Client: The target is antibiotic biosynthesis monooxygenase from Actinomycetes: MPVNVEHALLTVADGQSEKFEEAFKAAQEVIVKADGCLFVDLLRQTGSRTSYLLIVAWASHSAATEGFRSSEFFAQWNELLTPYYSTTPDHIYFDLLSHFPPDA

The starting nanobody is: QVQLVESGGGSVQAGGSLRLSCAASGNISDFLWAGWFRQGPGKEREGVASIDIADGTGYYTDSVKGRFTISQDNAKNTIYLQMNSLKPEDTAMYFCAGQRLVIGDSGERIAKNYWGRGTQVTVSS

The two are predicted to dock like this:
């Protein structure tokens, strides 16, 4: 099964970005424990104070949508991060077709 | 203040069925998600199933997929777990949980988790 990459556009309430980024340091330690989580990246849109892209790589799509969402890690993750969102994030899932150059 | 109260637990033979209910004292439509967790003897608590309250989509851990069904009845403020084809390894204390976004005393947003006290499910071989 291909690696599955989750993208979520996150919009954080105005004035909450530093607190959100600090909370994310704890949240990343939670989600990485979920079965099938390969890595987590948080990106802030260049020039923005409030717009972020979350990238999570999963061993499979079901690890993301069934495994994680039915786990205690999902509860802990949302407890840490949901208070900072100004809108409900949309989650989009991609099958990884090409990764180049190969990991060292 | 929201309380979650589980019911429907009990003893059953392997291959049997049980239906757990989780009654909320407030509107479950205000929850972001609700779900069921379980803790077997000598084990850490694990998730079993969750439901997205807004759209009703259920998610299941691999060990119960195809056997258990989570559902919601907003009119009764109740979340259900239908457990079919039960196995001895399903023996556990089952907890209902849910999460709401609430406003704290100082106006801050808080993601608040609610947990029931649990209901015992015992499956004999």
């Amino acid at each position: 099964m291909p690696v599955n990459v989750e993208h979520a556009l996150l919009t954080v309430a105005d004035g909450q970005s530093e607190k959100f980024e600090e909370a994310f340091k704890a949240a990343q330690e939670v989600i990485v424990k979920a079965d099938g989580c390969l890595f987590v990246d948080l990106l802030r849109q260049t020039g923005s104070r409030t717009s972020y892209l979350l990238i999570v790589a999963w061993a499979s799509h079901s690890a993301a949508t069934e495994g994680f969402r039915s786990s205690e890690f999902f509860a802990q993750w949302n407890e840490l991060l949901t208070p900072y969102y100004s809108t409900t994030p949309d989650h989009i899932y991609f099958d990884l077709l090409s990764h180049f150059p190969p990991d060292a | 203040q929201v309380q979650l109260v589980e019911s429907g637990g009990g003893s059953v033979q392997a291959g049997g069925s049980l239906r757990l209910s989780c009654a909320a004292s407030g509107n479950i439509s205000d929850f972001l998600w609700a779900g069921w967790f379980r803790q077997g003897p000598g084990k850490e608590r694990e998730g079993v199933a969750s439901i997205d309250i807004a759209d009703g989509t259920g998610y299941y851990t691999d060990s119960v997929k195809g056997r258990f069904t989570i559902s919601q009845d907003n009119a009764k403020n109740t979340i259900y777990l239908q457990m079919n084809s039960l196995k001895p390894e399903d023996t556990a204390m089952y907890f209902c949980a849910g999460q709401r976004l609430v406003i704290g005393d100082s106006g801050e947003r808080i993601a608040k988790n609610y947990w029931g006290r649990g209901t015992q499910v015992t499956v004999s071989s």

Consultant: All the structures and binding effects discussed here come from computation rather than measurement.

Client: Numbering sequentially along each chain, the first mutant is A111L in the binder's CDR3. The alanine rests against target E79 and P83. What does leucine do?

Consultant: It is predicted to weaken binding relative to the starting design, our reference. The mutant cannot be placed reliably on the target, so its contacts are unknown. Leucine may be too bulky for this spot.

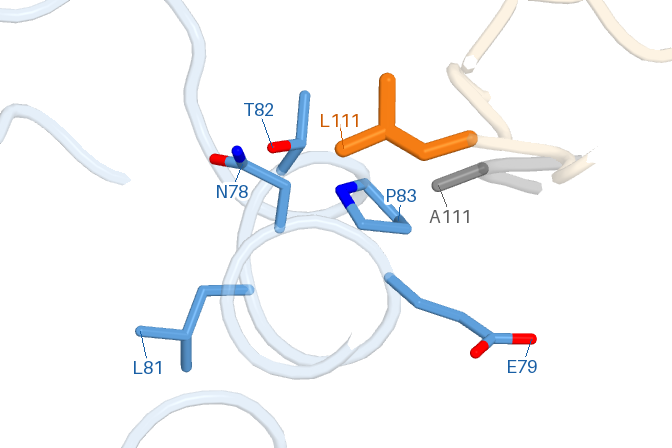
A111L is overlaid on the reference pose near target E79 and P83, with the old side chain gray, the new one orange and target residues blue. Only one of the repeated predictions is pictured each time, with dashes for its possible hydrogen bonds; the text follows the consensus of the predictions, so the two can differ.

Client: What about A111N, putting a polar side chain beside the same two target residues?

Consultant: Predicted affinity is lower, and again no dependable binding geometry emerges. Asparagine could in principle hydrogen-bond to a glutamate, but like leucine it is larger than alanine, so size may matter more than polarity.

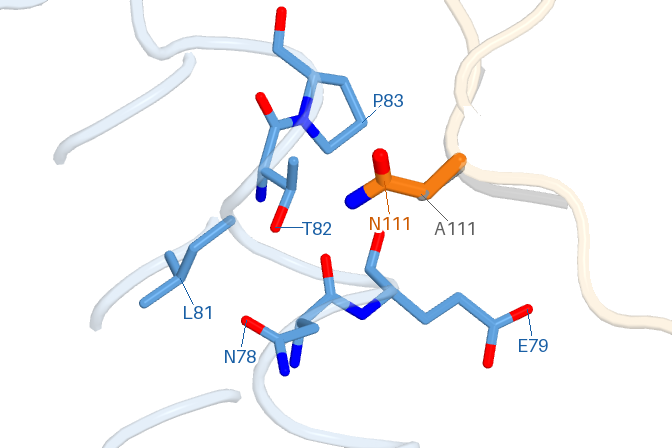
A111N is laid onto the reference pose beside target E79, T82 and P83.

Client: In CDR1, binder L32 only grazes target T82. How does L32T fare?

Consultant: The edit is computed to be unfavorable. The mutant's placement is uncertain, and so light a contact does little to explain the result. Leucine might help support the binder's own loops.

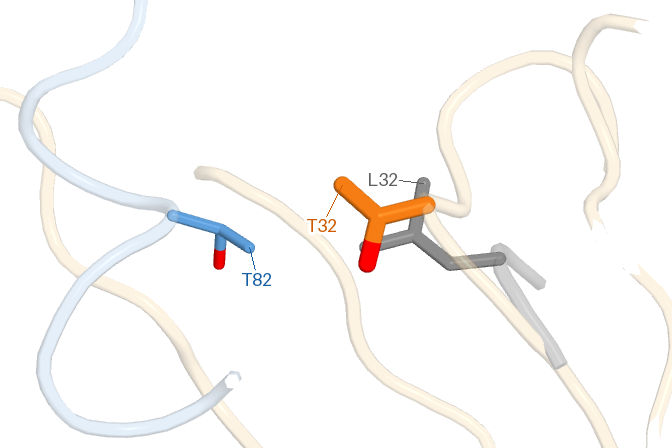
L32T is shown with target T82.

Client: Next door, binder W33 lies against target F74 and A75. What happens with W33V?

Consultant: That is expected to reduce affinity. There is no trustworthy complex to inspect. Valine keeps the hydrophobic character, but its short, branched shape may suit this site or the local backbone poorly.

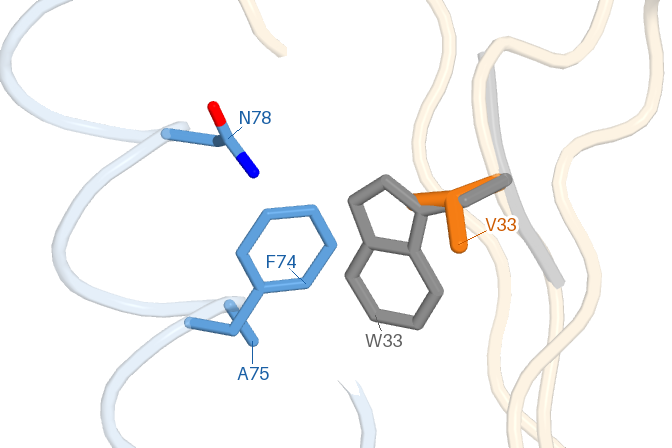
W33V is superimposed on the reference pose near target F74, A75 and N78.

Client: Back at binder A111, against target E79 and P83, what does A111Y give?

Consultant: Tyrosine is predicted to be deleterious, and the binding mode is unresolved. Aromatic rings often stack well on proline, yet aliphatic, polar and aromatic replacements all fall behind alanine here. I infer that this part of CDR3 sits too near the target helix for extra bulk.

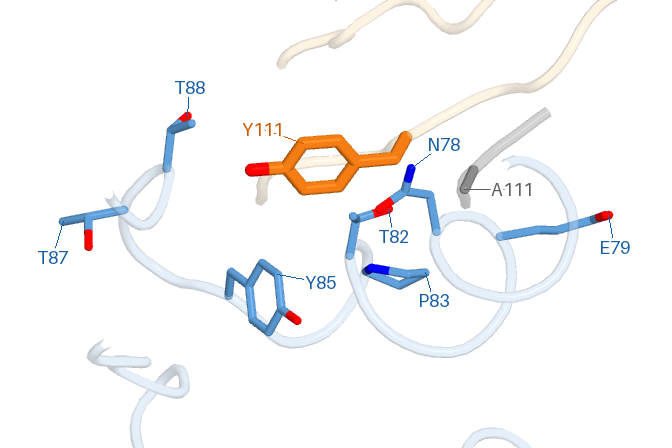
A111Y appears among target residues including E79, T82, P83 and Y85.

Client: And L32S, replacing the binder leucine that brushes target T82?

Consultant: Predicted affinity is lower than the reference's, with no clear position for the binder. Serine and threonine are both small and polar, so the loss of leucine's hydrophobic bulk is a plausible shared cause.

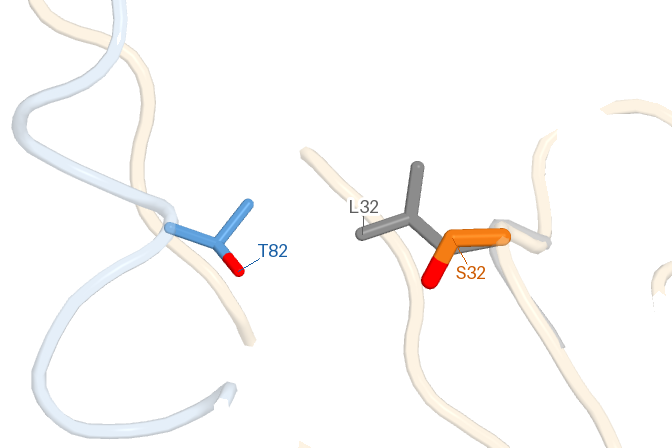
L32S is overlaid on the reference pose beside target T82.

Client: Binder N113, in CDR3, hydrogen-bonds to target E79. What is the prediction for N113Y?

Consultant: It is computed to be unfavorable. The complex is too uncertain to say whether the bond survives. Tyrosine can donate a hydrogen bond, but its hydroxyl lies much farther from the backbone and may overshoot the glutamate.

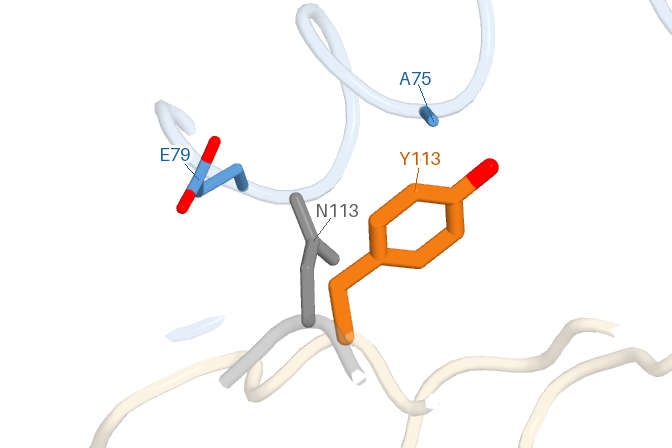
N113Y is shown with target A75 and E79.

Client: How about W33M, where the binder's tryptophan meets target F74 and A75?

Consultant: Methionine is predicted to weaken binding, and no reliable arrangement is found. It is longer and more flexible than valine, so hydrophobicity in either shape seems insufficient at this position.

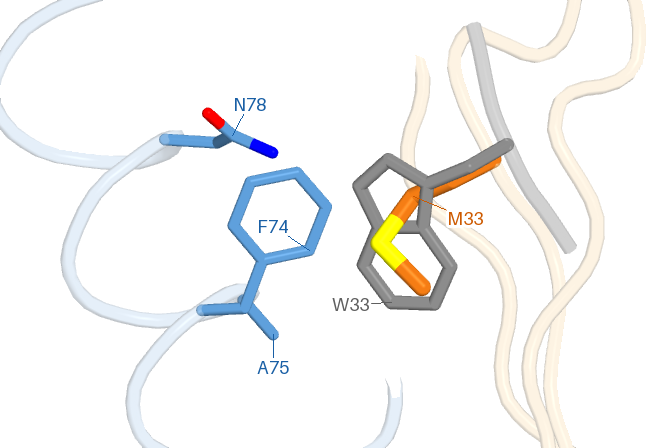
W33M is drawn beside target F74, A75 and N78.

Client: Binder G58, in CDR2, makes only glancing contact with target E66. What does G58N do?

Consultant: It is expected to reduce affinity, so the starting design remains the reference. With the mutant's placement unsettled, contacts offer no explanation. Glycine permits backbone shapes that other residues adopt less easily, which could matter here.

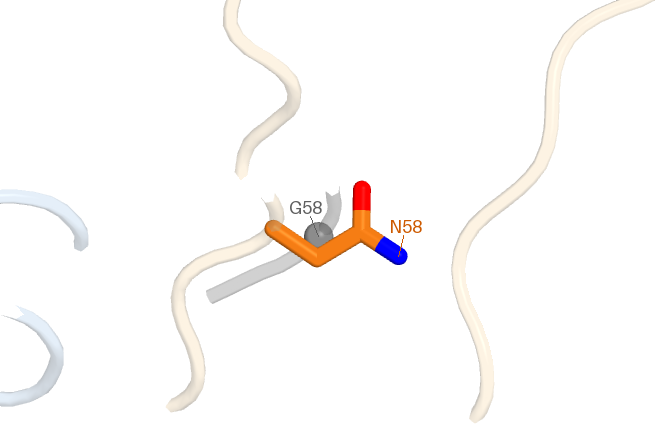
G58N is laid onto the reference pose, with no target residue near enough to be drawn.

Client: What about N113T, at the binder position that hydrogen-bonds to target E79?

Consultant: Predicted affinity is much higher, and this mutant becomes the reference. T113 also hydrogen-bonds to target E79, so the contact alone does not explain so large a gain. Threonine is compact and branched near the backbone, and may hold its donor in place with less conformational freedom to lose.

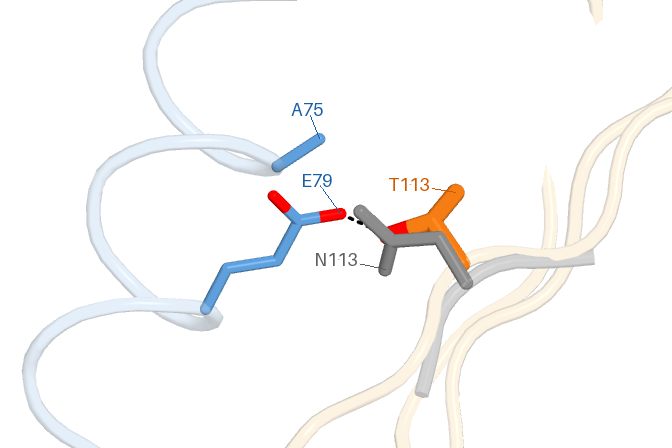
N113T is shown alongside target A75 and E79.

Client: With T113 carried forward, the next edit is W33N, replacing the ring that lies against target F74 and A75. How does it compare?

Consultant: It is predicted to strengthen binding, and the reference now carries both N113T and W33N. Binder N33 only skims target F74 and N78, but binder Q99 in CDR3 gains contact with target A75 and a hydrogen bond to target N78. Removing the ring may let Q99 settle against the helix. Smaller size alone is not an established cause, since valine and methionine are smaller too. Those mutants lack T113, so either asparagine's polarity or the background could account for the difference.

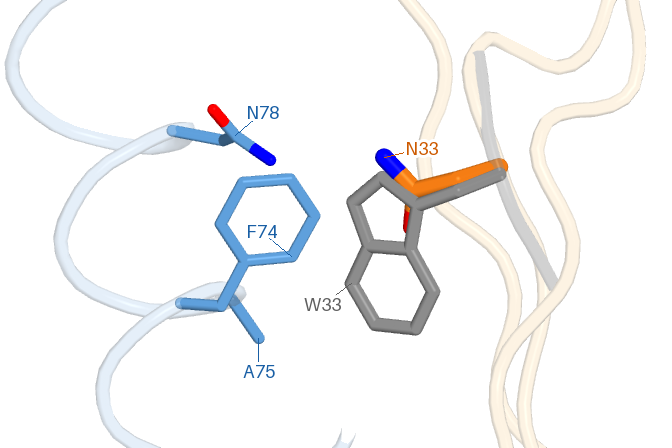
W33N appears with target F74, A75 and N78.

Client: Binder T113 hydrogen-bonds to target E79. What happens if T113N restores the original residue while N33 stays?

Consultant: The reversal is computed to be strongly unfavorable, and the binder no longer has a well-defined placement. Threonine is therefore favored with either tryptophan or asparagine at binder position 33, which fits the idea that the geometry of the donor matters. T113 stays.

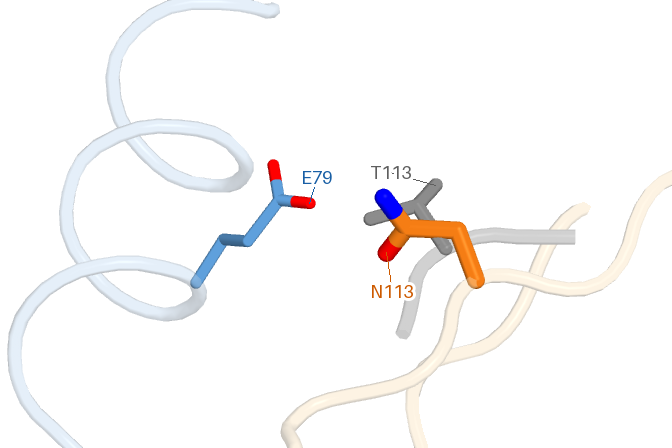
T113N is shown next to target E79.

Client: In the current reference, binder L32 sits against target T82. What does L32V do?

Consultant: It is predicted to be deleterious. V32 has no consistent contact with the target, although binder N33 now nestles against target F74. Valine is hydrophobic but probably too short to reach target T82. Threonine and serine are also shorter than leucine, so length may matter in all three mutants.

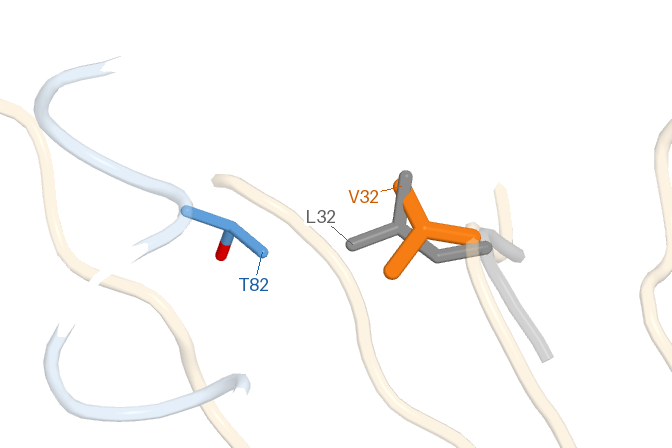
L32V is drawn with target T82.

Client: Binder R109, in CDR3, leans on target P83 and hydrogen-bonds to the backbone of target Y85. How does R109N fare?

Consultant: It is expected to reduce affinity sharply. N109 still contacts target P83 and hydrogen-bonds to its backbone, but the bond to target Y85 is gone. Arginine's length probably lets it lie across the proline and reach the loop beyond. Losing the positive charge may also contribute.

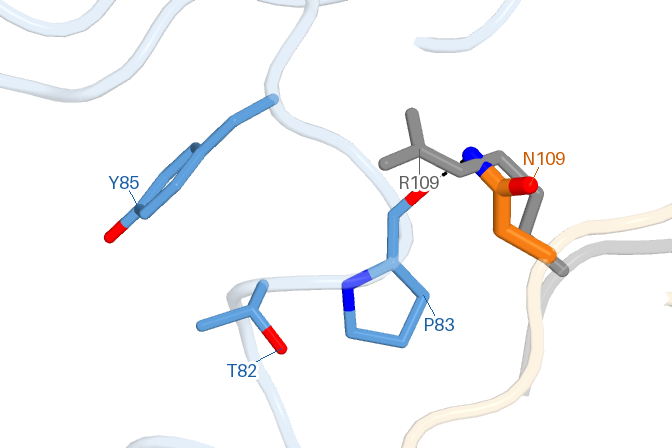
R109N is shown with target T82, P83 and Y85.

Client: In CDR2, binder S50 hydrogen-bonds to the backbone of target R69. What about S50D?

Consultant: Predicted affinity is lower. D50 forms a salt bridge with target R69, but the backbone bond disappears, and binder Y59 loses its contact with target E66. Serine's hydroxyl can donate a hydrogen bond, whereas a charged aspartate cannot and is costly to strip of water. The new charge pair apparently does not repay these losses.

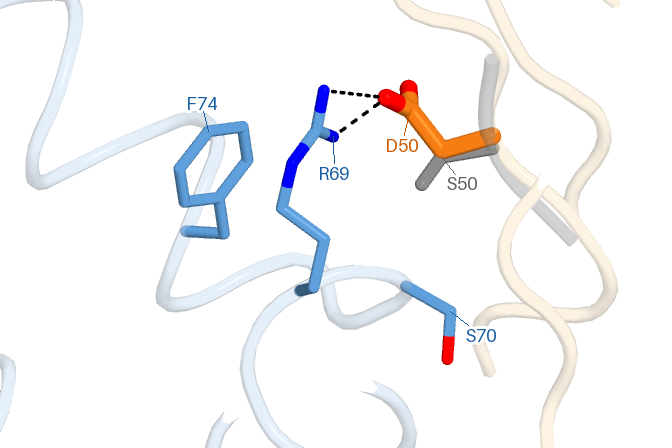
S50D appears beside target R69, S70 and F74.

Client: And T113K, putting a positive charge where the binder's threonine hydrogen-bonds to target E79?

Consultant: That is predicted to weaken binding greatly, leaving the reference unchanged. No dependable complex emerges, so there is no evidence of a salt bridge. Lysine may be too long and flexible for the site. Together with tyrosine and asparagine, it suggests that a short, well-positioned donor counts for more than complementary charge.

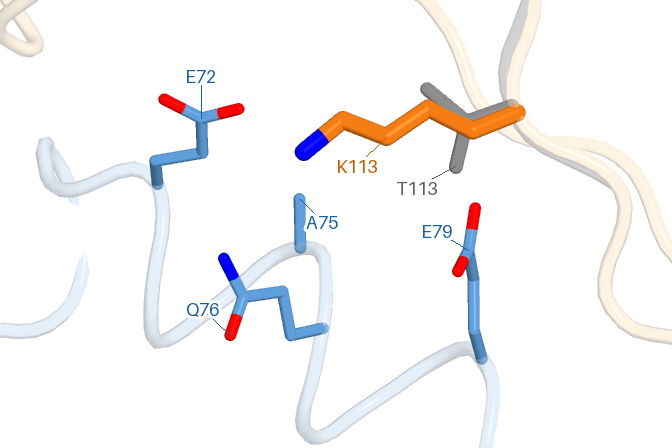
T113K is overlaid on the reference pose near target E72, A75, Q76 and E79.

Client: Which design is best overall?

Consultant: The one carrying W33N and N113T. Its predicted affinity is much higher than the starting design's, and its interface is modelled with confidence. Its sequence is: QVQLVESGGGSVQAGGSLRLSCAASGNISDFLNAGWFRQGPGKEREGVASIDIADGTGYYTDSVKGRFTISQDNAKNTIYLQMNSLKPEDTAMYFCAGQRLVIGDSGERIAKTYWGRGTQVTVSS

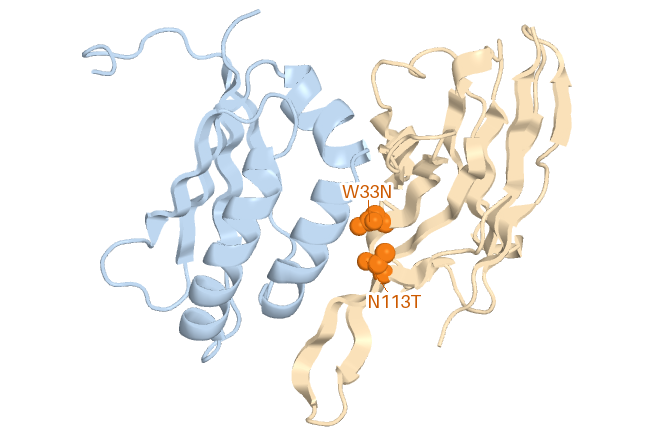
The whole final complex shows the target in pale blue and the binder in pale orange, with the W33N and N113T side chains as orange spheres.

Client: So what does this target want from a binder?

Consultant: The predictions favor a close fit along a mostly helical surface. In the binder's CDR3, that means a compact threonine at 113 for target E79, a small alanine at 111 against target E79 and P83, and a long arginine at 109 reaching the backbone of target Y85. Binder L101 supplies hydrophobic contact with target T82 and P83, while binder Q99 hydrogen-bonds to target N78 and the backbone of target A75. In CDR1, they favor leucine at 32 for target T82 and, alongside T113, a polar asparagine at 33.

Elsewhere, binder S50 bonds to the backbone of target R69, and the ring of binder Y59 covers target T65, E66 and R69. The framework contributes too. Binder R45 and K65 form salt bridges with target E72 and E66 respectively, binder F37 and W115 lie against target E72, and binder Y60 and T61 make backbone hydrogen bonds to target E66 and S70. The framework positions, like binder Y59, Q99 and L101, are unedited, so their importance rests on modelled contacts alone.

On the binder, the predictions disfavor extra bulk at 111, long side chains or asparagine at 113, shorter residues at 32 and 109, and asparagine at 58. The same goes for valine or methionine at 33, at least in the starting background. They also argue against trading a hydroxyl's hydrogen bond at 50 or 113 for a charge simply because an opposite charge lies nearby.